# Substitutions in an antibody Fv against a bacterial cupin domain-containing protein

The starting design is an antibody Fv that rests on a bacterial cupin domain-containing protein mainly through its heavy-chain loops. Every structure and outcome here comes from a computer model, and none has been measured.

Target sequence: MIENQTRRGGFVPQGAATVAPQEWGRLEWMIAGSEGNSDVLTVGRCFIQPGRNNPVHHHPNCDEVLTVIRGRIRNRVNDDYIEMGPGDTISIPLGATHNAVNIGDEECELLIIFDTAEREVIGE

Starting design: VH: EVQLVESGGGLVQPGGSLRLSCAASGFTVSNYVMHWVRQAPGKGLEWVGALVPNGRTKYNSNLKSRFTISRDTSKNTVYLQMNSLRAEDTAVYYCARTIDPESFSKIAYWGQGTLVTVSS VL: DIQMTQSPSSLSASVGDRVTITCRASESISKRLSWYQQKPGKAPKLLIYNANSLQSGVPSRFSGSGSGTDFTLTISSLQPEDFATYYCKQGYSTPHTFGQGTKVEIK

A model of the two together, with the target as the first chain:
């Protein structure tokens, strides 16, 4: 018998992530404290519908790395805006206000990583 | 209104087994991290373990696989199966829910507890 | 396991007094520290999470501070309903661990 999930590193097969629906799209969580598979990291995906955006917010307890998997976004970090496409990656420092606008015609998909197992979110 | 009601406690002999139930209302148990915490009479609090929404469990390593946490989503109920019970397991057992679905550590809503007495 | 040590083990104070309870972790837990109030025969009640965030419905006379290893719960003006035992809990790593408790008695 293969050992329990702890020894397998908390494997998450395609389609098994926890879905958190949003008015503008959805979040999918693969790795997190609340997923039971990390004490130190959160890894998820953010899907934003065409023309929509997630709310402006910041994380008081962690950095965020955001990589565009597909689509195009206009990403805001503090007062700076940058357009990002597939393969582009940005580091969002602890405390920086940020959000992303999907400026494309299709749903965008973003890989998001946080250096905490329990990210905090403070809205604007 | 969030409510948690534990049941199934009682007197059990050493080496015996007991299953505790935690009936929840006001929320869906499979959407939150659910914890078990115990308190020996006159003593402090000890974390027993947790069941997360996707079904994974984490346990206090000091309990050495004698306890198992599970749930029945159709009954909105969480269980604590306790085996090979010892006198030191005598305690009030609480189930508890976190503040929100993304929290593991922020235990906020508690039931009133159920007493387990392990004695000859 | 991370050990949590509270000080003092007990104290007596008058209504209106400022009360301070400390909690020390055996290693850094960042700000993943919660404070709980427990009255006899009752379940614990969450007061503070993330070291200094006040839980909904908790009176503003309760406050928390600290990061790393040293944490403090303060009751700015003690009320008769505040006599209870107070516990800190680290939520940084499993197993989550509690301090041994501080009993606050009203004169």
């Amino acid at each position: 018998m293969i050992e329990n999930q702890t020894r397998r590193g908390g494997f998450v097969p395609q389609g098994a992530a926890t879905v958190a629906p949003q008015e503008w799209g959805r979040l999918e969580w693969m790795i997190a404290g609340s997923e039971g598979n990390s004490d130190v990291l959160t890894v998820g995906r953010c899907f934003i519908q065409p023309g929509r955006n997630n709310p402006v917010h910041h994380h008081p307890n962690c950095d965020e790395v955001l990589t565009v998997i597909r689509g195009r976004i206009r990403n805001r970090v503090n007062d700076d805006y940058i357009e990002m496409g597939p393969g582009d990656t940005i580091s969002i420092p602890l405390g920086a206000t940020h959000n992303a606008v999907n400026i494309g015609d299709e749903e965008c998909e973003l890989l998001i990583i946080f250096d905490t197992a329990e990210r905090e979110v403070i809205g604007e | 209104e969030v409510q948690l009601v534990e049941s199934g406690g009682g007197l059990v002999q050493p080496g015996g087994s007991l299953r505790l139930s935690c009936a929840a209302s006001g929320f869906t148990v499979s959407n939150y991290v659910m914890h078990w915490v115990r308190q020996a009479p006159g003593k402090g609090l000890e974390w027993v373990g947790a069941l997360v929404p996707n079904g994974r469990t984490k346990y206090n390593s000091n309990l050495k696989s004698r306890f198992t946490i599970s749930r029945d989503t159709s009954k909105n109920t969480v269980y604590l199966q306790m085996n090979s019970l010892r006198a030191e397991d005598t305690a009030v057992y609480y189930c508890a829910r976190t503040i929100d679905p993304e929290s593991f550590s922020k235990i906020a809503y508690w039931g009133q507890g159920t007493l387990v007495t392990v004695s000859s | 396991d991370i050990q949590m040590t509270q000080s003092p083990s007990s104290l007596s104070a008058s209504v209106g007094d400022r009360v301070t309870i400390t909690c020390r972790a055996s290693e850094s837990i960042s700000k993943r520290l919660s404070w709980y109030q427990q009255k006899p025969g009752k379940a614990p009640k969450l007061l503070i999470y993330n070291a200094n965030s006040l839980q909904s419905g908790v009176p503003s006379r309760f406050s928390g501070s600290g990061s790393g290893t040293d944490f403090t719960l303060t009751i700015s003006s003690l009320q008769p309903e505040d006599f209870a035992t107070y516990y800190c809990k680290q939520g940084y790593s499993t197993p989550h661990t509690f301090g041994q408790g501080t009993k606050v008695e009203i004169k």

Numbering is sequential along each chain, and antibody residues are marked heavy or light. CDR-H2 lies along target S34 to D39, with heavy V52 and R56 packed against this stretch, heavy N54 hydrogen-bonded to target E35, and heavy K58 salt-bridged to target D39. In CDR-H3, heavy F104 and S105 hydrogen-bond to target E118, while heavy E102 and K106 pair with target R119 and E120, respectively. Light R32 and N50 add hydrogen bonds nearby.

Each variant is built from, and compared with, the parent sequence, meaning the best design so far.

## 1. Heavy R56S and light G91K

This pair is predicted to weaken binding greatly. Heavy R56 in CDR-H2 hydrogen-bonds to the backbone of target F11 and E35, while light G91 in CDR-L3 only grazes target E118. The model cannot place the variant reliably, so lost reach from serine and crowding from lysine remain guesses.

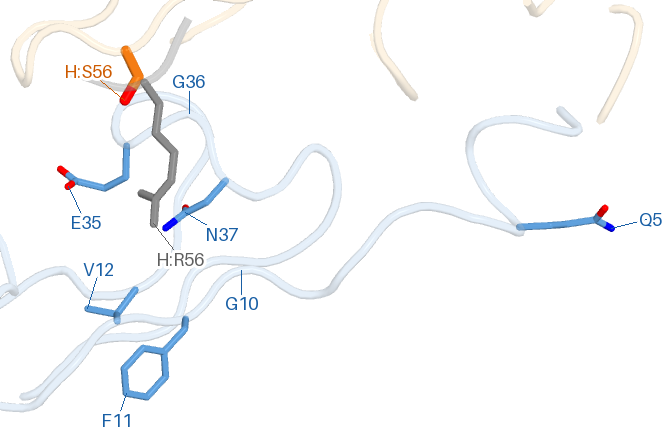
Heavy R56S, with the old side chain gray, the new one orange, and target residues including F11, E35 and N37 blue. In every panel, a dashed line is a polar contact in that particular model; a bond that most other predictions lack is treated as absent in the text.

## 2. Heavy V52Y and Y59T

Predicted affinity is higher, and this variant becomes the parent sequence. Both substitutions lie in CDR-H2. Tyrosine covers target S34, E35 and G36 as valine does, while heavy position 59 makes no lasting contact either way.

The Fv shifts: heavy S103 gains a hydrogen bond to target E118, heavy F104 meets target A117, and heavy R56 loses some contacts. A broad ring may suit this patch, but neither substitution is tested alone.

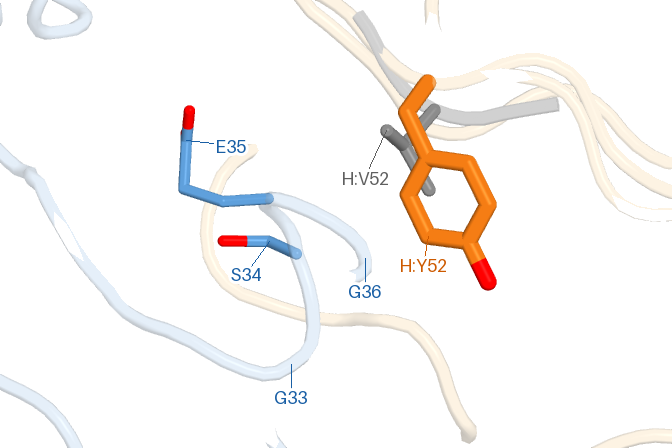
Heavy V52Y beside target G33, S34, E35 and G36.

## 3. Heavy P53L and light N52S

These substitutions are predicted to strengthen binding, and both are carried forward. In CDR-H2, proline only brushes target S34, whereas leucine packs against it and forms a backbone-to-backbone hydrogen bond. Replacing proline frees a backbone NH and relaxes the loop's geometry, which may help. Light position 52 in CDR-L2 has no persistent contact, though an indirect effect is possible. As the pose adjusts, heavy K58 trades contact with target G36 for a salt bridge to target D39.

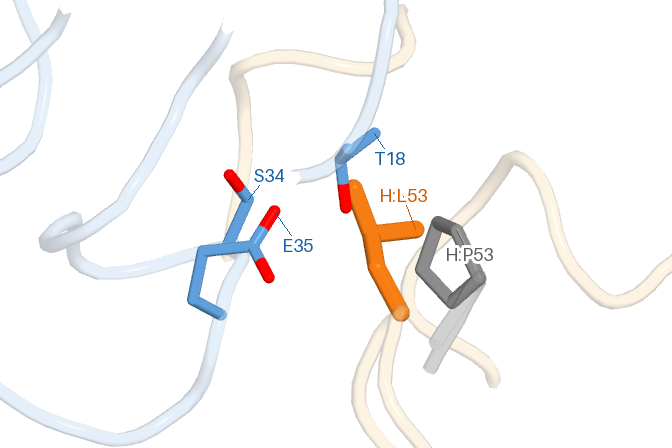
Heavy P53L beside target T18, S34 and E35.

## 4. Heavy S103Y and F104R

By the model, this variant is far less likely to bind. In the parent sequence, both CDR-H3 residues hydrogen-bond to target E118, and the phenylalanine rests on target G33, A117 and E118. The added bulk and charge may fit poorly, but no dependable pose emerges to show how.

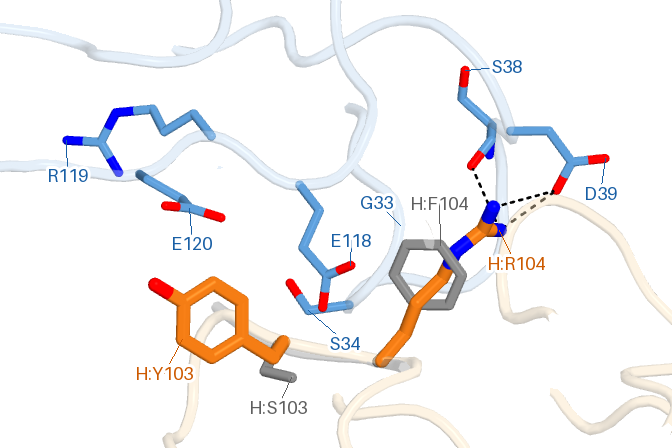
Heavy S103Y and F104R near target G33, D39 and E118.

## 5. Heavy L53E and S105Q

The combination is computed to be strongly unfavorable. Glutamate keeps leucine's contacts with target S34 but brings a negative charge close to target E35, suggesting repulsion. In CDR-H3, glutamine still hydrogen-bonds to target E118 but lacks serine's backbone bond. The Fv also moves, and the bridge from heavy K58 to target D39 breaks.

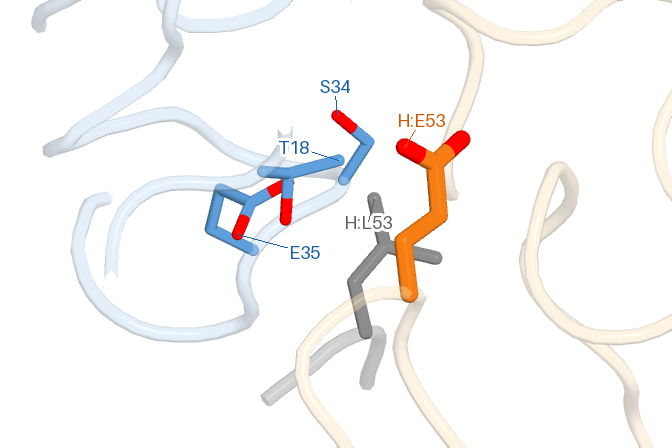
Heavy L53E near target T18, S34 and E35.

## 6. Heavy E102S and light N50Y

Predicted affinity is lower. At heavy position 102, the salt bridge to target R119 gives way to a hydrogen bond with that residue's backbone. Light position 50 in CDR-L2 loses its hydrogen bond to target E120 and instead leans on target N61. Heavy K58 also loses its bridge, and the new contacts apparently fail to compensate.

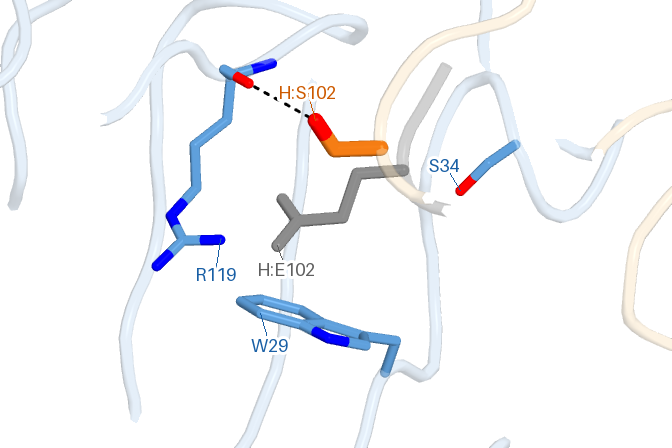
Heavy E102S with target W29, S34 and R119.

## 7. Heavy K58N and K106H

Together these are predicted to weaken binding sharply. The lysines pair with target D39 and E120, respectively. In the shifted pose, asparagine has no stable partner and histidine only skims target E118. Shorter, largely uncharged side chains probably serve these acidic sites poorly.

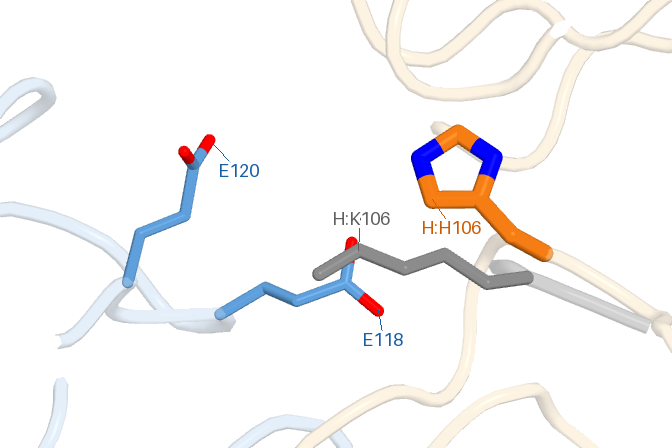
Heavy K106H with target E118 and E120.

## 8. Heavy G55D and R56N

Predicted affinity is essentially unchanged, so the parent sequence stays. Heavy position 55 loses a backbone hydrogen bond with target Q5. Asparagine gives up arginine's packing against target G36 and N37 but keeps the hydrogen bond to the target E35 backbone. The lost contacts seem dispensable, unless the two substitutions offset each other.

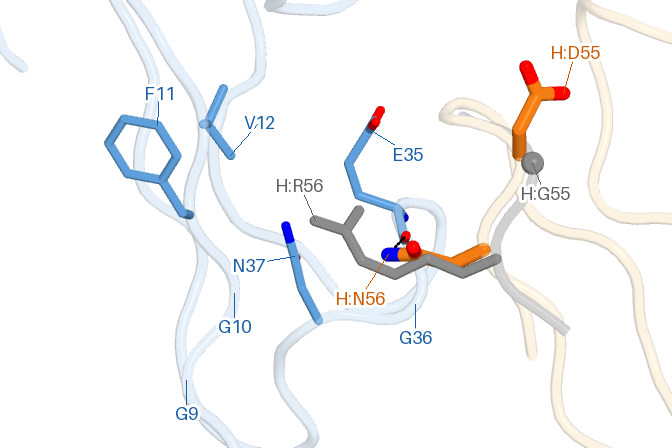
Heavy G55D and R56N near target E35, G36 and N37.

## 9. Heavy G55R and E102R

The model makes this variant less likely to bind. Arginine at heavy position 102 lies against target W29, and the salt bridge to target R119 is gone. Heavy position 55 again loses its bond to target Q5. Since variant 8 tolerates that loss, the charge reversal is the likelier cause.

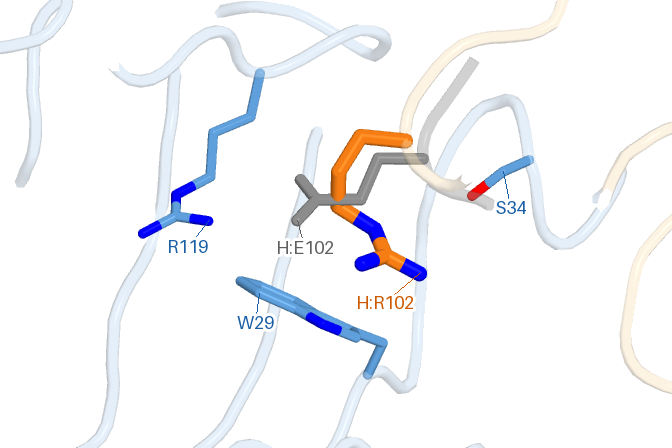
Heavy E102R with target W29, S34 and R119.

## 10. Heavy E102F and light R32S

Predicted affinity is much lower. Phenylalanine cannot form a salt bridge with target R119 and makes only glancing contacts as the pose shifts. Light position 32 in CDR-L1 loses its faint contacts, including those with target D39 and E118. Removing either charge could contribute.

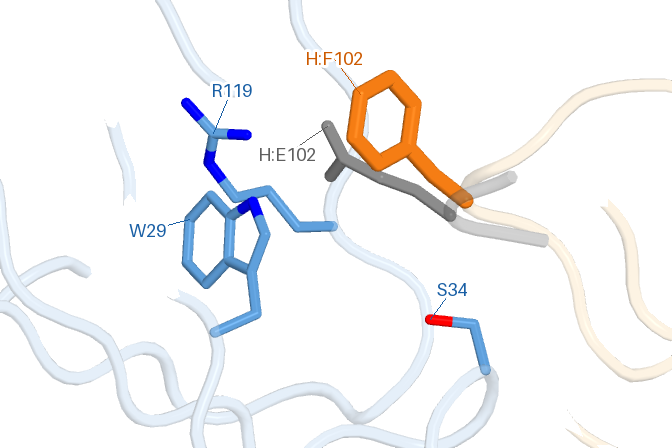
Heavy E102F with target W29, S34 and R119.

## 11. Heavy S103A and F104K

This pair is computed to be unfavorable. Alanine drops serine's hydrogen bond to target E118. Lysine retains phenylalanine's contacts and bridges to target D39, but heavy K58 loses its own bridge there, and heavy S105 and K106 each lose a contact with target E118. A new salt bridge may add little when it merely replaces another.

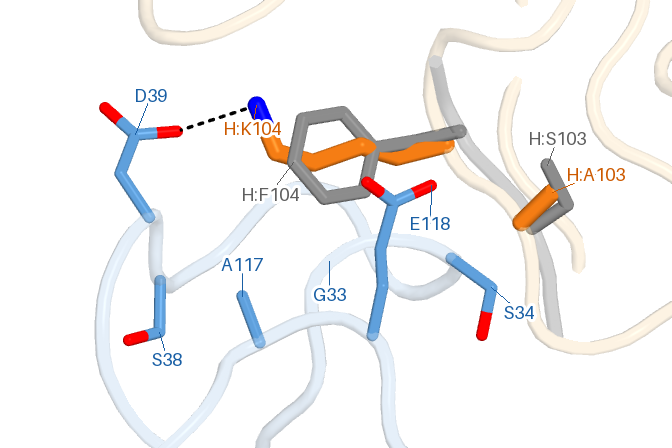
Heavy S103A and F104K near target G33, D39, A117 and E118.

## 12. Heavy R56K and K106N

Binding is predicted to be far weaker. Lysine preserves the charge at heavy position 56, but its hydrogen bond moves from the backbone of target E35 to that of target G36. Heavy N106 no longer pairs with target E120, and in the altered pose heavy K58 leaves target D39. The broken salt bridges are a plausible cause.

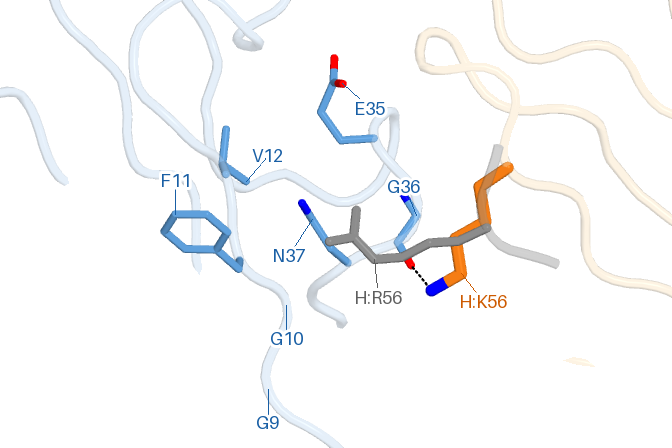
Heavy R56K near target E35, G36 and N37.

## 13. Heavy E102F and K106Q

These substitutions are computed to be highly unfavorable. The CDR-H3 salt bridges to target R119 and E120 both vanish, leaving the new side chains in marginal contact. Light R32 gains a bridge to target E118, apparently too little to make up the difference.

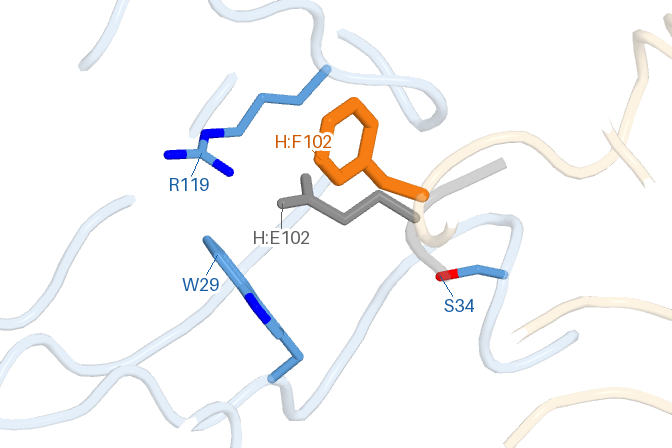
Heavy E102F beside target W29, S34 and R119.

## 14. Heavy R56I and K58Y

This variant is much less likely to bind, according to the model. Isoleucine's side chain cannot copy arginine's hydrogen bond to the target E35 backbone, and tyrosine lacks lysine's charge for target D39. With no trustworthy pose, this explanation rests on chemistry alone.

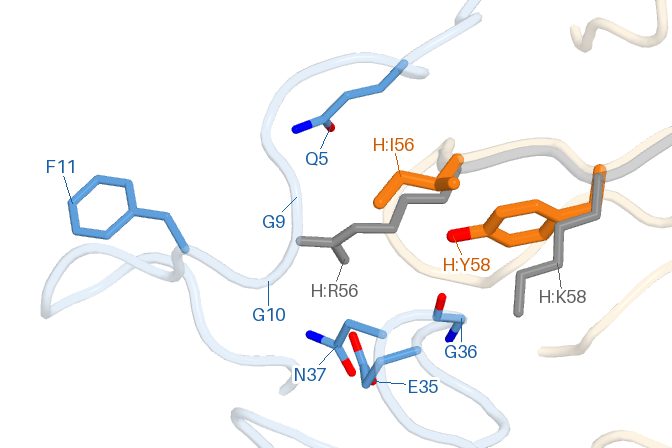
Heavy R56I and K58Y, laid onto the pose of the parent sequence, near target E35, G36 and N37.

## 15. Heavy R56Y and F104I

The pair is predicted to weaken binding. Tyrosine packs against target R7, R8 and G36 but loses the hydrogen bond to target E35. Isoleucine keeps the backbone bond to target E118 while exchanging contact with target A117 for target S34. Other contacts are both gained and lost, so no single cause stands out.

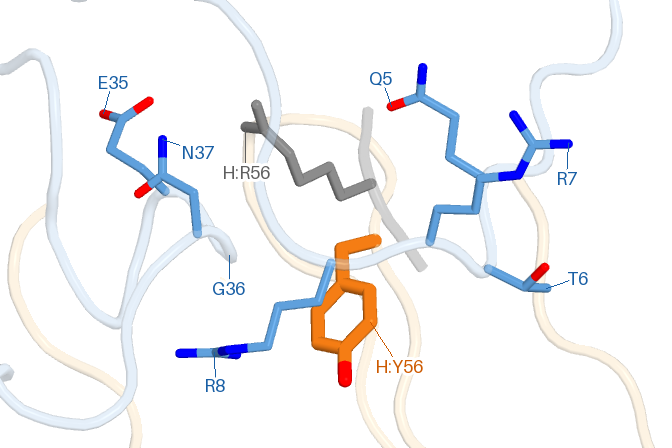
Heavy R56Y near target R7, R8, E35 and G36.

## The final design and what the target wants

The best design is variant 3, which carries heavy V52Y, P53L and Y59T together with light N52S. Its predicted affinity is higher than the starting design's, and the model is moderately confident in its interface. Beyond the loops, heavy framework residues R71, D72 and T73 meet the target's N-terminus at M1 and E3.

Final design: VH: EVQLVESGGGLVQPGGSLRLSCAASGFTVSNYVMHWVRQAPGKGLEWVGALYLNGRTKTNSNLKSRFTISRDTSKNTVYLQMNSLRAEDTAVYYCARTIDPESFSKIAYWGQGTLVTVSS VL: DIQMTQSPSSLSASVGDRVTITCRASESISKRLSWYQQKPGKAPKLLIYNASSLQSGVPSRFSGSGSGTDFTLTISSLQPEDFATYYCKQGYSTPHTFGQGTKVEIK

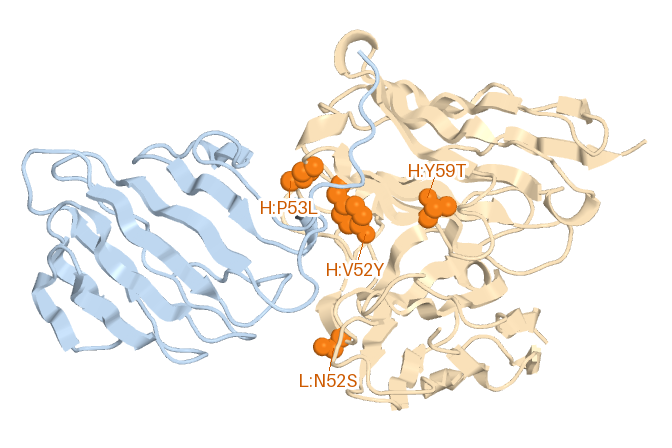
The whole final complex, with the target pale blue, the Fv pale orange, and side chains that differ from the start as orange spheres.

Because every variant combines two substitutions, preferences at single positions are inferences. The predictions most consistently favor complementary charges: heavy K58 for target D39, heavy E102 for target R119, and heavy K106 for target E120. Around target E118, they favor small hydrogen-bonding serines at heavy positions 103 and 105, flanking heavy F104.

Along target S34 to G36, the predictions favor an aromatic ring at heavy position 52, leucine at heavy position 53, and a donor at heavy position 56 that reaches the target E35 backbone, as arginine and asparagine do. They argue against an acid at heavy position 53, a positive charge at heavy position 104, and exchanging any of the three salt-bridging side chains for a neutral or oppositely charged one.